The target is DNA polymerase III subunit chi from Candidatus Competibacteraceae bacterium.

Target sequence (residues named without a prefix): MPDHKENGRALLACRLADKAYRLGHTVYLFTASEPQAMALDDLLWTFRQDSFVPHERYPIASEDGSPVLIGTAPPVEVNAQVLINCTEALPAGFEHYERIVELVDSKTEVLAKSRERFRQYRDQGFAPETHKL

Starting antibody Fv (heavy chain H: and light chain L:, each numbered sequentially): VH: QVQLVESGGGVVQPGRSLRLSCASSGFPFSRYDMHWVRQPPGKGLEWVAFILGIRGNKYYSDSVKGRFTISRDNSKNTVYLQMNSLRAEDTALYYCARFDELLSPNERHNYWGQGTLVTVSS VL: EIVLTQSPSSLSASVQDRVTITCRASQVIRGDLAWFQQKPGKAPKLLIYAADNLKSGVPSRFRGSGSGTDFTLTISSLQPEDFATYYCQQDYVLPLTFGGGTKVDIK

Folding the sequences together gives this model.
Amino acid sequence: MPDHKENGRALLACRLADKAYRLGHTVYLFTASEPQAMALDDLLWTFRQDSFVPHERYPIASEDGSPVLIGTAPPVEVNAQVLINCTEALPAGFEHYERIVELVDSKTEVLAKSRERFRQYRDQGFAPETHKL
Amino acid sequence: QVQLVESGGGVVQPGRSLRLSCASSGFPFSRYDMHWVRQPPGKGLEWVAFILGIRGNKYYSDSVKGRFTISRDNSKNTVYLQMNSLRAEDTALYYCARFDELLSPNERHNYWGQGTLVTVSS
Amino acid sequence: EIVLTQSPSSLSASVQDRVTITCRASQVIRGDLAWFQQKPGKAPKLLIYAADNLKSGVPSRFRGSGSGTDFTLTISSLQPEDFATYYCQQDYVLPLTFGGGTKVDIK
């Protein structure tokens, strides 16, 4: 089940990053680990045969980074417009993003970490964008 | 309560300029993309321009590119449309809008003002 | 830019009729299509987004379907308040574009 849940989350994250890019936005895909970041990086190349989402791993070597960045660094360090949270953690620096996207399946509503994270958003006056898996 | 109020419309001669304003309230303005959409009397809708909330990148339809400039003042919660070199075909009701095109399938909000009429005639 | 061709441009129908409006995109847009209703003197109102997602508060008689290039708005049982002009809009890629509109009149 963890692998199935992770694949569904990863695919949805790719589709949302693609749409944000097509509509002129920059994106940070925040991941919990380097293996997750690598899997998302690979998936963005292959999730659609005709999709060409320019992307790279954070940190970048130049100031002219790709419109879609993938990494494990706290979002406060990354300059982008849309934050896609691929972790179970509250993303540090979320308040500086135009949009915060949370990827939630129906079973996540009963998980303690997910409920605590949404409470913390609410306590700071935020209502994140949620996408049901 | 989200509220968008356009102003600055009027009757102008071809070749002249006009600046539209859209005052907003009820949401964290600086975090949202803002759009201008126009509708000639008795005709369909045409997207004109939008400006990103963060960094303020600007995008235009081909019909207005080079003549119109969208801008925003986040301290005043206001978006502007500077319309230069106006033509008869620019005659329309101009709407300010907030589209939430990146939102989840479960909830999407879409807010429009009442529109402000621009008439370009000699 | 993506051209959206709506058909028909107008139609007349009776209350409780089934009404079908089509929108064809000039290229594949992967379901990034919205439907708006507009009544005279009013701003457009979102009915359906992402091809088939009904906006909260919109009556269930409205249904969107389609993908790729061919999209349909269906009103299963037309009501007096549904006489309006309907527009499709793509939000797949910039510039955003609208269809030409379909006016639904009472017969």

All structures and binding effects described here are computed, not measured in a laboratory.

What does H:E101L/H:P105D do to the starting design? It is predicted to strengthen binding. Both mutations lie in CDR-H3. H:L101 keeps the glutamate's backbone hydrogen bond to target K19 and its contact with L23, a hydrophobic neighbor that may suit leucine better. H:P105 rests only on H131, whereas H:D105 lies along T130, H131 and K132 and hydrogen-bonds to the backbones of T130 and K132. Replacing proline frees a backbone NH, which may help, though either mutation could be responsible. This mutant becomes the baseline, on which further mutations are made.

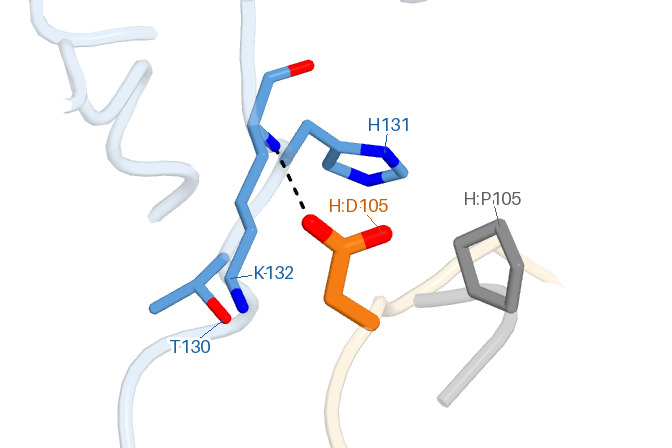
H:P105D beside target T130, H131 and K132, with the old binder laid onto the new pose (old side chain gray, new orange, target blue). Here and below, any dashes link polar atoms that lie close in one sampled model; the text follows the consensus of the predictions, so the two can differ.

How does H:I54M/L:V93G compare? Predicted affinity is about the same, so the baseline stays. In CDR-H2, methionine keeps the isoleucine's contacts with target E98 but loses those with Q81, while H:L103 gains packing against H131. In CDR-L3, valine and glycine both merely graze R22 and L23, suggesting that this side chain contributes little.

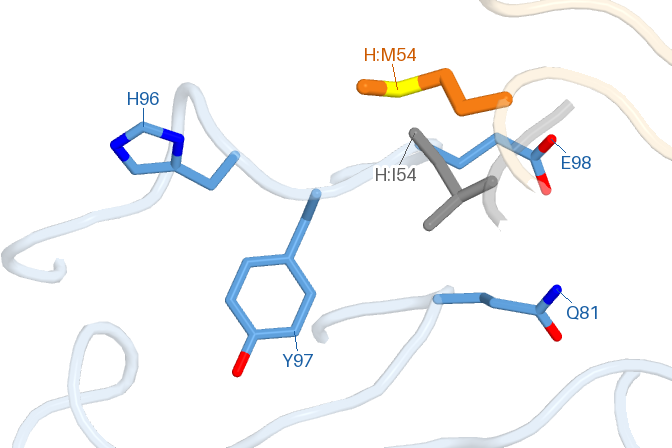
H:I54M with target Q81, H96, Y97 and E98.

What happens with H:R31N/L:D32E? The modelled interface deteriorates sharply, and the mutant is dropped. In CDR-H1, H:R31 hydrogen-bonds with target E95 and R99 and leans on F126, while the shorter asparagine contacts A127 instead. In CDR-L1, glutamate preserves the salt bridges to K19 and R22. The pose shifts, however, and H:D33 trades its hydrogen bond to H25 for a salt bridge to R99. Either the lost arginine or the longer acid could cause the shift.

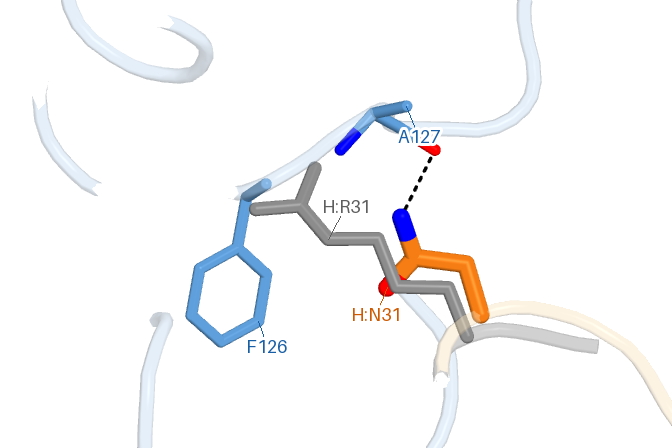
H:R31N near target F126 and A127, with the old binder laid onto the new pose.

What about the CDR-H2 pair H:L52T/H:G53H? It is predicted to weaken binding greatly and is not kept. H:L52 sits against target H25, which the smaller threonine hardly reaches. The new histidine, like the glycine, only brushes E98. Again the pose moves and H:D33 loses its bond to H25. Lost packing may be to blame, or the loop may need glycine's flexibility.

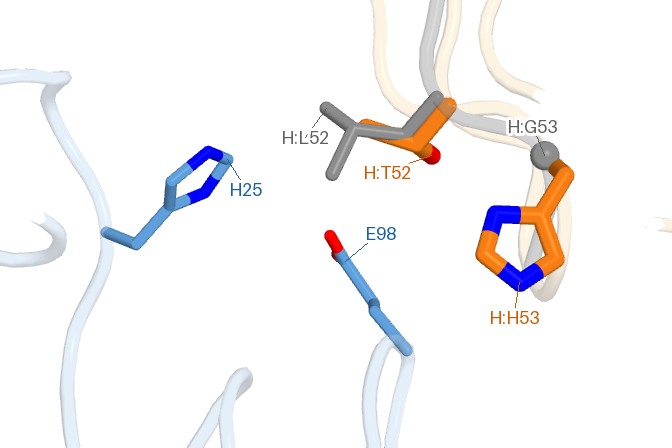
H:L52T/H:G53H near target H25 and E98, with the old binder laid onto the new pose.

Where does H:R55Q/H:L103Y land? Predicted binding is essentially unchanged, and the baseline stands. In CDR-H2, the arginine's contacts with target N79 and A80 give way to a glutamine hydrogen bond to N79 and packing against Q81. In CDR-H3, tyrosine lies against E129 and H131 but lacks the leucine's backbone hydrogen bond to H131. These exchanges may roughly cancel.

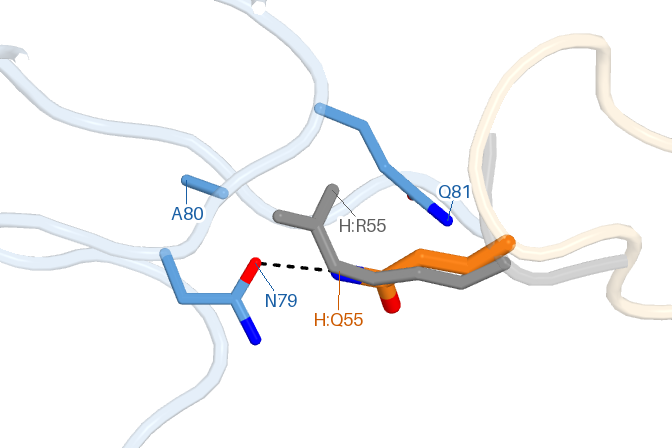
H:R55Q with target N79, A80 and Q81.

What is the effect of H:I54T/L:D91M? Predicted affinity is much lower, so neither mutation is kept. In CDR-L3, L:D91 forms a salt bridge with target K19 that neutral methionine cannot replace, and L:D32 also stops packing against that lysine. H:T54 retains the E98 contacts and loses Q81. Since H:M54 does the same in a mutant with no clear penalty, the missing charge is the likelier cause.

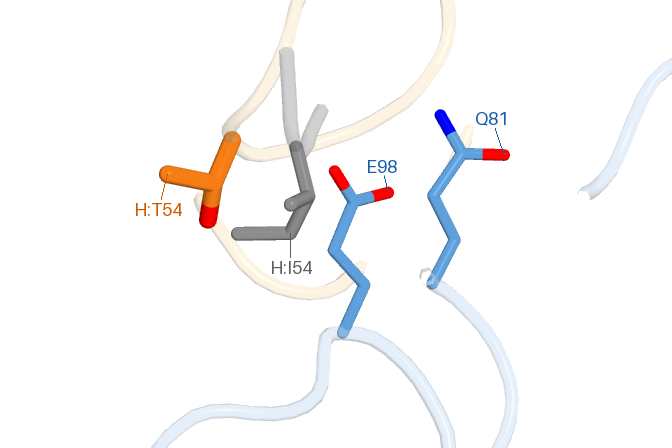
H:I54T with target Q81 and E98.

How does H:I54M/H:R55Q/L:K55E fare? By the model, it is about as likely to bind as the baseline, which stays. H:M54 keeps only packing against target E98, and H:Q55 has no lasting contact in place of those with N79 and A80. Position L:55, in CDR-L2, makes no stable contact with either charge. The target stretch from N79 to Q81 therefore looks dispensable.

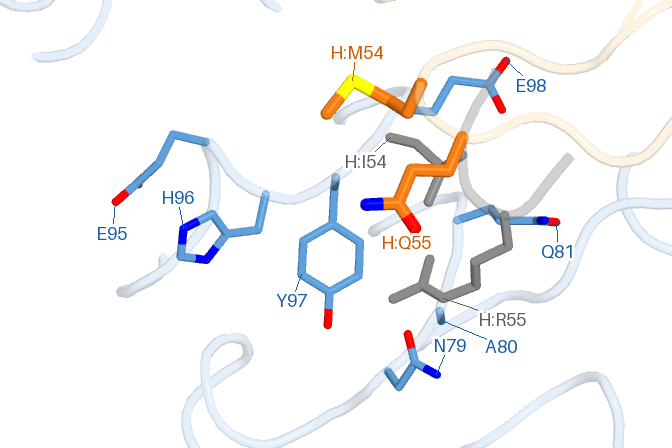
H:I54M/H:R55Q with target N79 to Q81 and E95 to E98.

What comes of H:Y59D/L:D91G? The pair is predicted to impair binding and is set aside. In CDR-H2, H:Y59 covers target G24 and hydrogen-bonds to its backbone, and the short aspartate does neither. Glycine at L:91 gives up the salt bridge to K19. New contacts, from H:L103 to K19 and from L:L94 to the R22 backbone, apparently do not make up the difference.

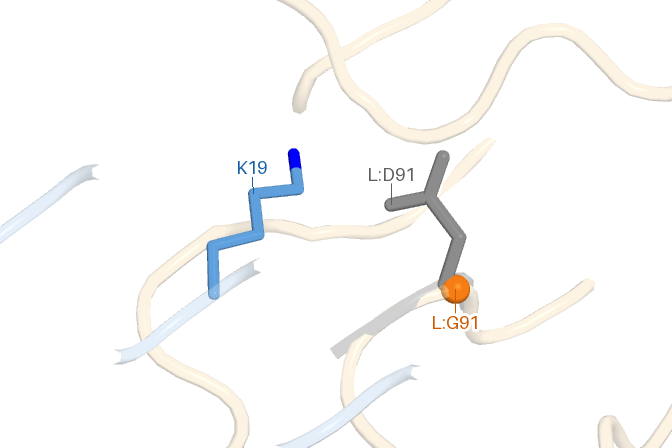
L:D91G with target K19.

And H:I54R/H:L101E? Predicted affinity is lower, so the baseline holds. H:R54 reaches the backbone of target E95 and still touches E98, but loses the backbone hydrogen bonds to Q81 and E98. H:L103 also loses its bond to H131. Restoring glutamate at H:101 leaves that position's contacts intact, though it puts a charge back beside hydrophobic L23. Either mutation could carry the cost.

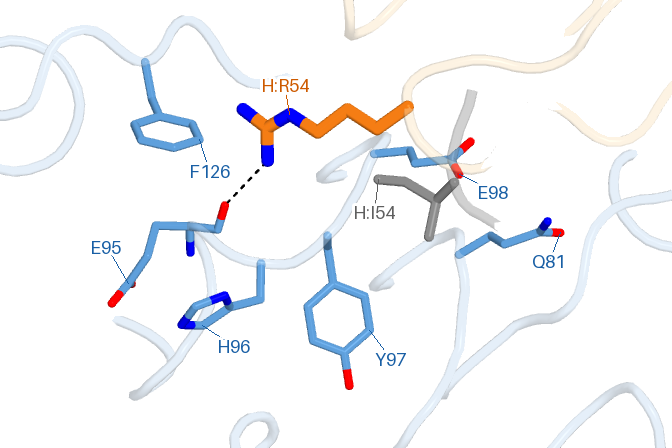
H:I54R with target Q81, E95 to E98 and F126.

What does the light-chain pair L:R30Y/L:L94F do? The modelled interface deteriorates, and the pair is discarded. In CDR-L1, tyrosine removes a positive charge close to target R22 and R48, but reduces the salt bridge with D50 to a hydrogen bond. In CDR-L3, phenylalanine meets L23 as leucine does. Elsewhere, H:Y59 loses its bond to G24 and H:I54 leaves Q81. The salt bridge may outweigh the repulsion, or the larger ring at L:94 may disturb its neighbors.

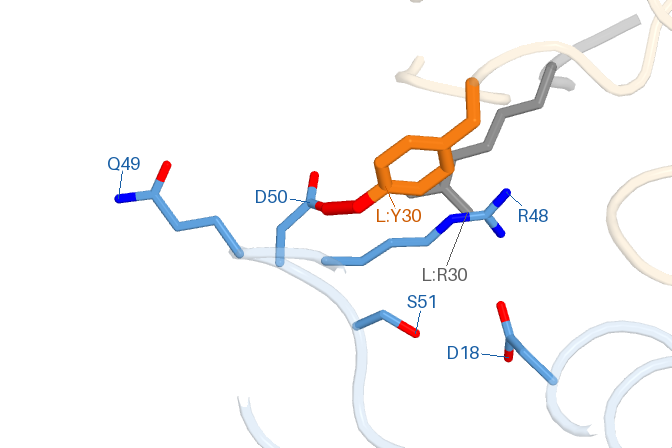
L:R30Y with target D18, R48, Q49, D50 and S51.

How does H:Y32W/H:Y59L/H:L101T turn out? It is less likely to bind, by the model, and is not carried forward. Tryptophan in CDR-H1 rests on target R99 as tyrosine does, and H:T101 keeps the contacts with K19 and L23. The clearest local loss is at H:59, where leucine no longer engages G24, again suggesting that tyrosine is useful there. H:L52 also loses its packing against H25, and H:I54 its hold on Q81.

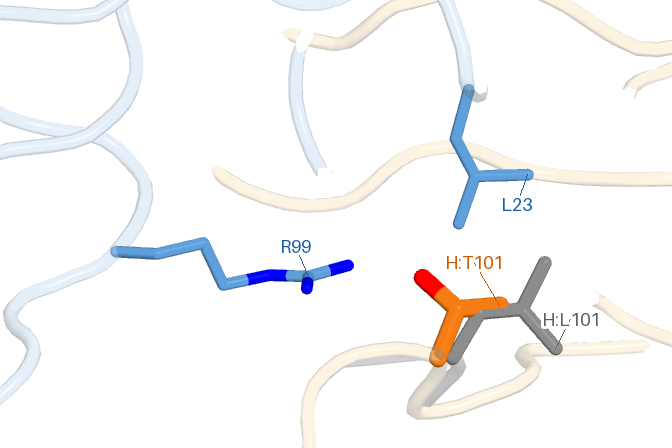
H:L101T with target L23 and R99.

What follows from H:R31F/H:I54N/H:D100W? It is predicted to impair binding severely, leaving the baseline in place. H:F31 spreads over target G125, F126 and A127 but lacks the hydrogen bonds to E95 and R99. H:N54 retains only packing against E98. In CDR-H3, H:D100 scarcely touches R99, whereas tryptophan packs and hydrogen-bonds with E129. H:L103 loses its bond to H131. The added aromatic contact seems a poor trade for the lost hydrogen bonds.

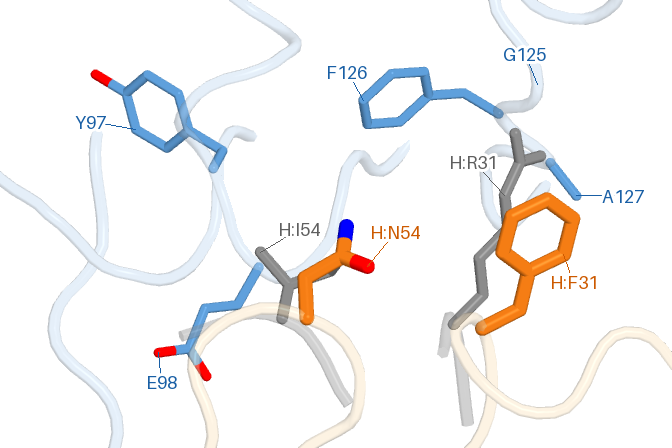
H:R31F/H:I54N near target Y97, E98 and G125 to A127, with the old binder laid onto the new pose.

What about L:D32G/L:Y92K? Predicted affinity is far lower, and the mutant is dropped. The model cannot place it reliably, so its contacts are unknown. In the baseline, L:D32 forms salt bridges with target K19 and R22, while L:Y92 in CDR-L3 lies against R22 and makes a backbone hydrogen bond to it. Removing an acid and adding a lysine plausibly spoils the match with this positive patch.

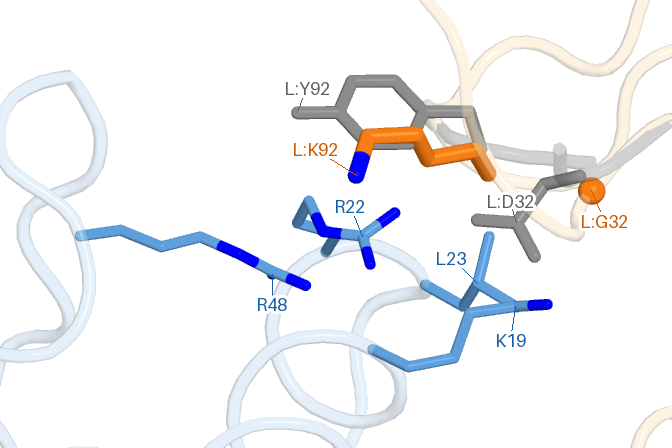
L:D32G/L:Y92K near target K19, R22, L23 and R48, with the mutant laid onto the earlier design's pose.

How does H:Y32T/H:R108Y/L:L94V compare? By the model, it is much less likely to bind, and it is not kept. In the baseline, H:Y32 contacts target R99, L:L94 contacts L23, and H:R108 in CDR-H3 sits near the like-charged K19. Smaller side chains at H:32 and L:94 might cost more than any relief of repulsion gains, but without a trustworthy pose the contacts cannot explain the result.

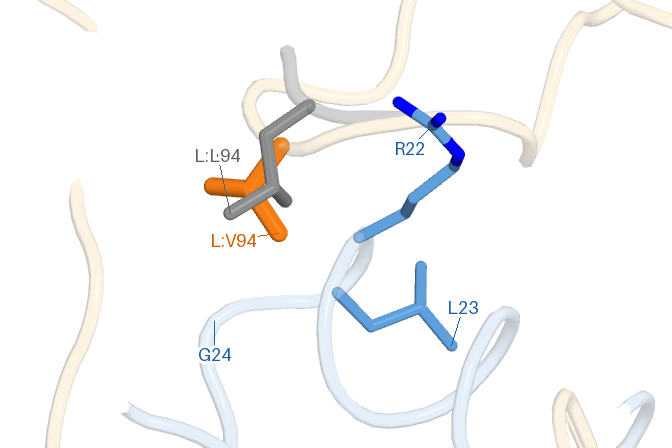
L:L94V with target R22, L23 and G24.

What happens with H:F50V/H:L103H/H:S104N? The modelled interface improves, and this mutant becomes the baseline. In CDR-H2, H:F50 only skims target L23, and valine makes no stable contact. In CDR-H3, H:H103 lies against E129 and H131 in place of the leucine's backbone bond to H131. H:N104 exchanges the serine's contacts with E129 for a hydrogen bond to K19, whose amine suits an amide oxygen.

Elsewhere, H:D33 gains a salt bridge to R99, H:L52 reaches G24 and H:D105 reaches L12, while H:I54 leaves Q81 and L:D32 loses packing against K19. The added partner for K19 is a plausible contributor, but no mutation here is tested alone.

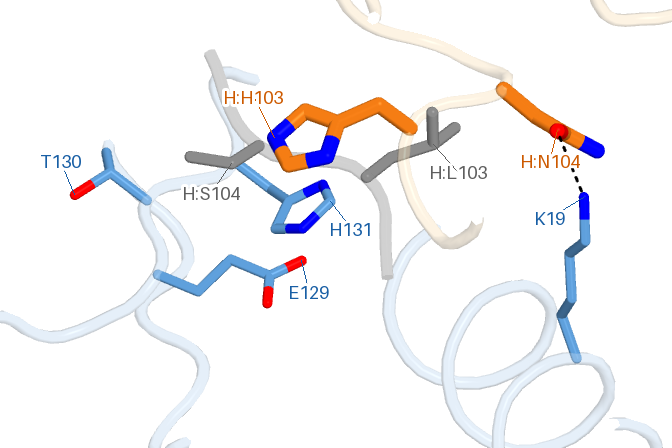
H:L103H/H:S104N with target K19, E129, T130 and H131.

What does H:D33H/L:Y92D do to this baseline? It is predicted to weaken binding drastically and is rejected. No reliable pose emerges, so only the old contacts offer clues. In CDR-H1, H:D33 hydrogen-bonds to target H25 and pairs with R99, using a negative charge that histidine lacks. Aspartate at L:92 could complement R22 in charge, but removes the ring that lies against it. Either loss could matter.

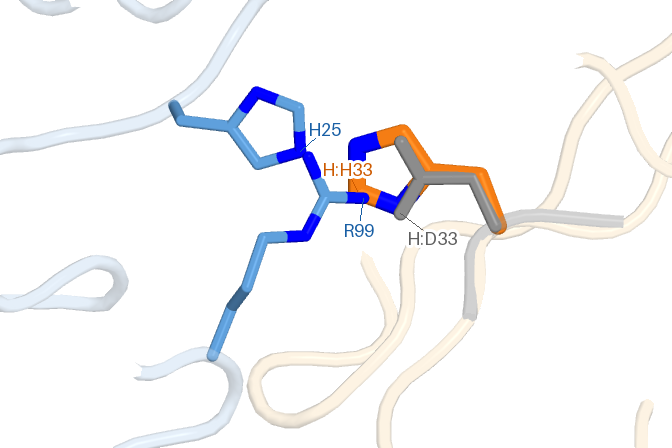
H:D33H near target H25 and R99, with the mutant laid onto the earlier design's pose.

The best design overall carries H:F50V/H:E101L/H:L103H/H:S104N/H:P105D with an unchanged light chain, and its predicted affinity is much higher than the starting design's. In its confidently modelled interface, H:D105 forms a salt bridge with target R15, while H:N106 lies against H131 and K132 and hydrogen-bonds to the K132 backbone.

Final sequence: VH: QVQLVESGGGVVQPGRSLRLSCASSGFPFSRYDMHWVRQPPGKGLEWVAVILGIRGNKYYSDSVKGRFTISRDNSKNTVYLQMNSLRAEDTALYYCARFDLLHNDNERHNYWGQGTLVTVSS VL: EIVLTQSPSSLSASVQDRVTITCRASQVIRGDLAWFQQKPGKAPKLLIYAADNLKSGVPSRFRGSGSGTDFTLTISSLQPEDFATYYCQQDYVLPLTFGGGTKVDIK

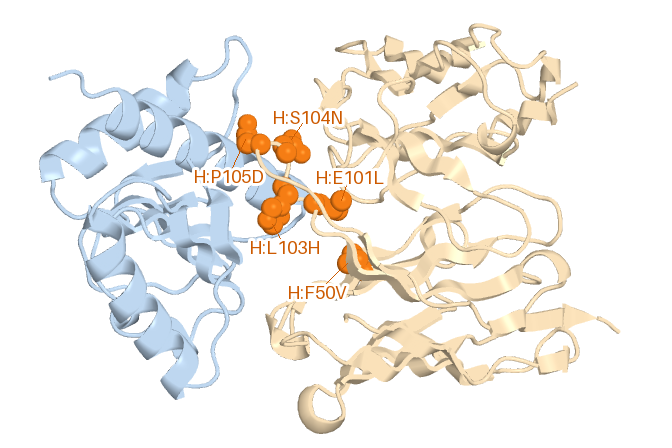
The whole final complex, with the target pale blue, the binder pale orange and side chains that differ from the start as orange spheres.

So what does this target want from a binder? Every mutant combines mutations, so preferences at single positions are inferences. Above all, the predictions favor acidic and polar partners for the target helix bearing R15, K19 and R22: aspartates at L:32, L:91 and H:105, and asparagine at H:104. They pair these with packing from L:Y92 on R22, from leucines at H:101 and L:94 on L23, and from H:L102 on K19 and A20. Nearby, L:R30 complements the target's D18 and D50.

Around target G24, H25 and R99, the predictions favor tyrosine at H:59, leucine at H:52 and aspartate at H:33, with H:R31 reaching F126. Along the strand from E129 to K132, they favor a CDR-H3 that can both pack and hydrogen-bond, as H:H103 and H:N106 do between them. There is some latitude elsewhere, since H:I54M, H:R55Q, L:K55E and L:V93G all appear in mutants with little predicted change.

The predictions argue against removing the acids that face K19 and R22, replacing the tyrosines at H:59 and L:92, or disturbing H:R31, H:D33 and the H:L52/H:G53 pair. They also give no support to adding bulk or removing a like charge when existing hydrogen bonds and salt bridges are lost along the way.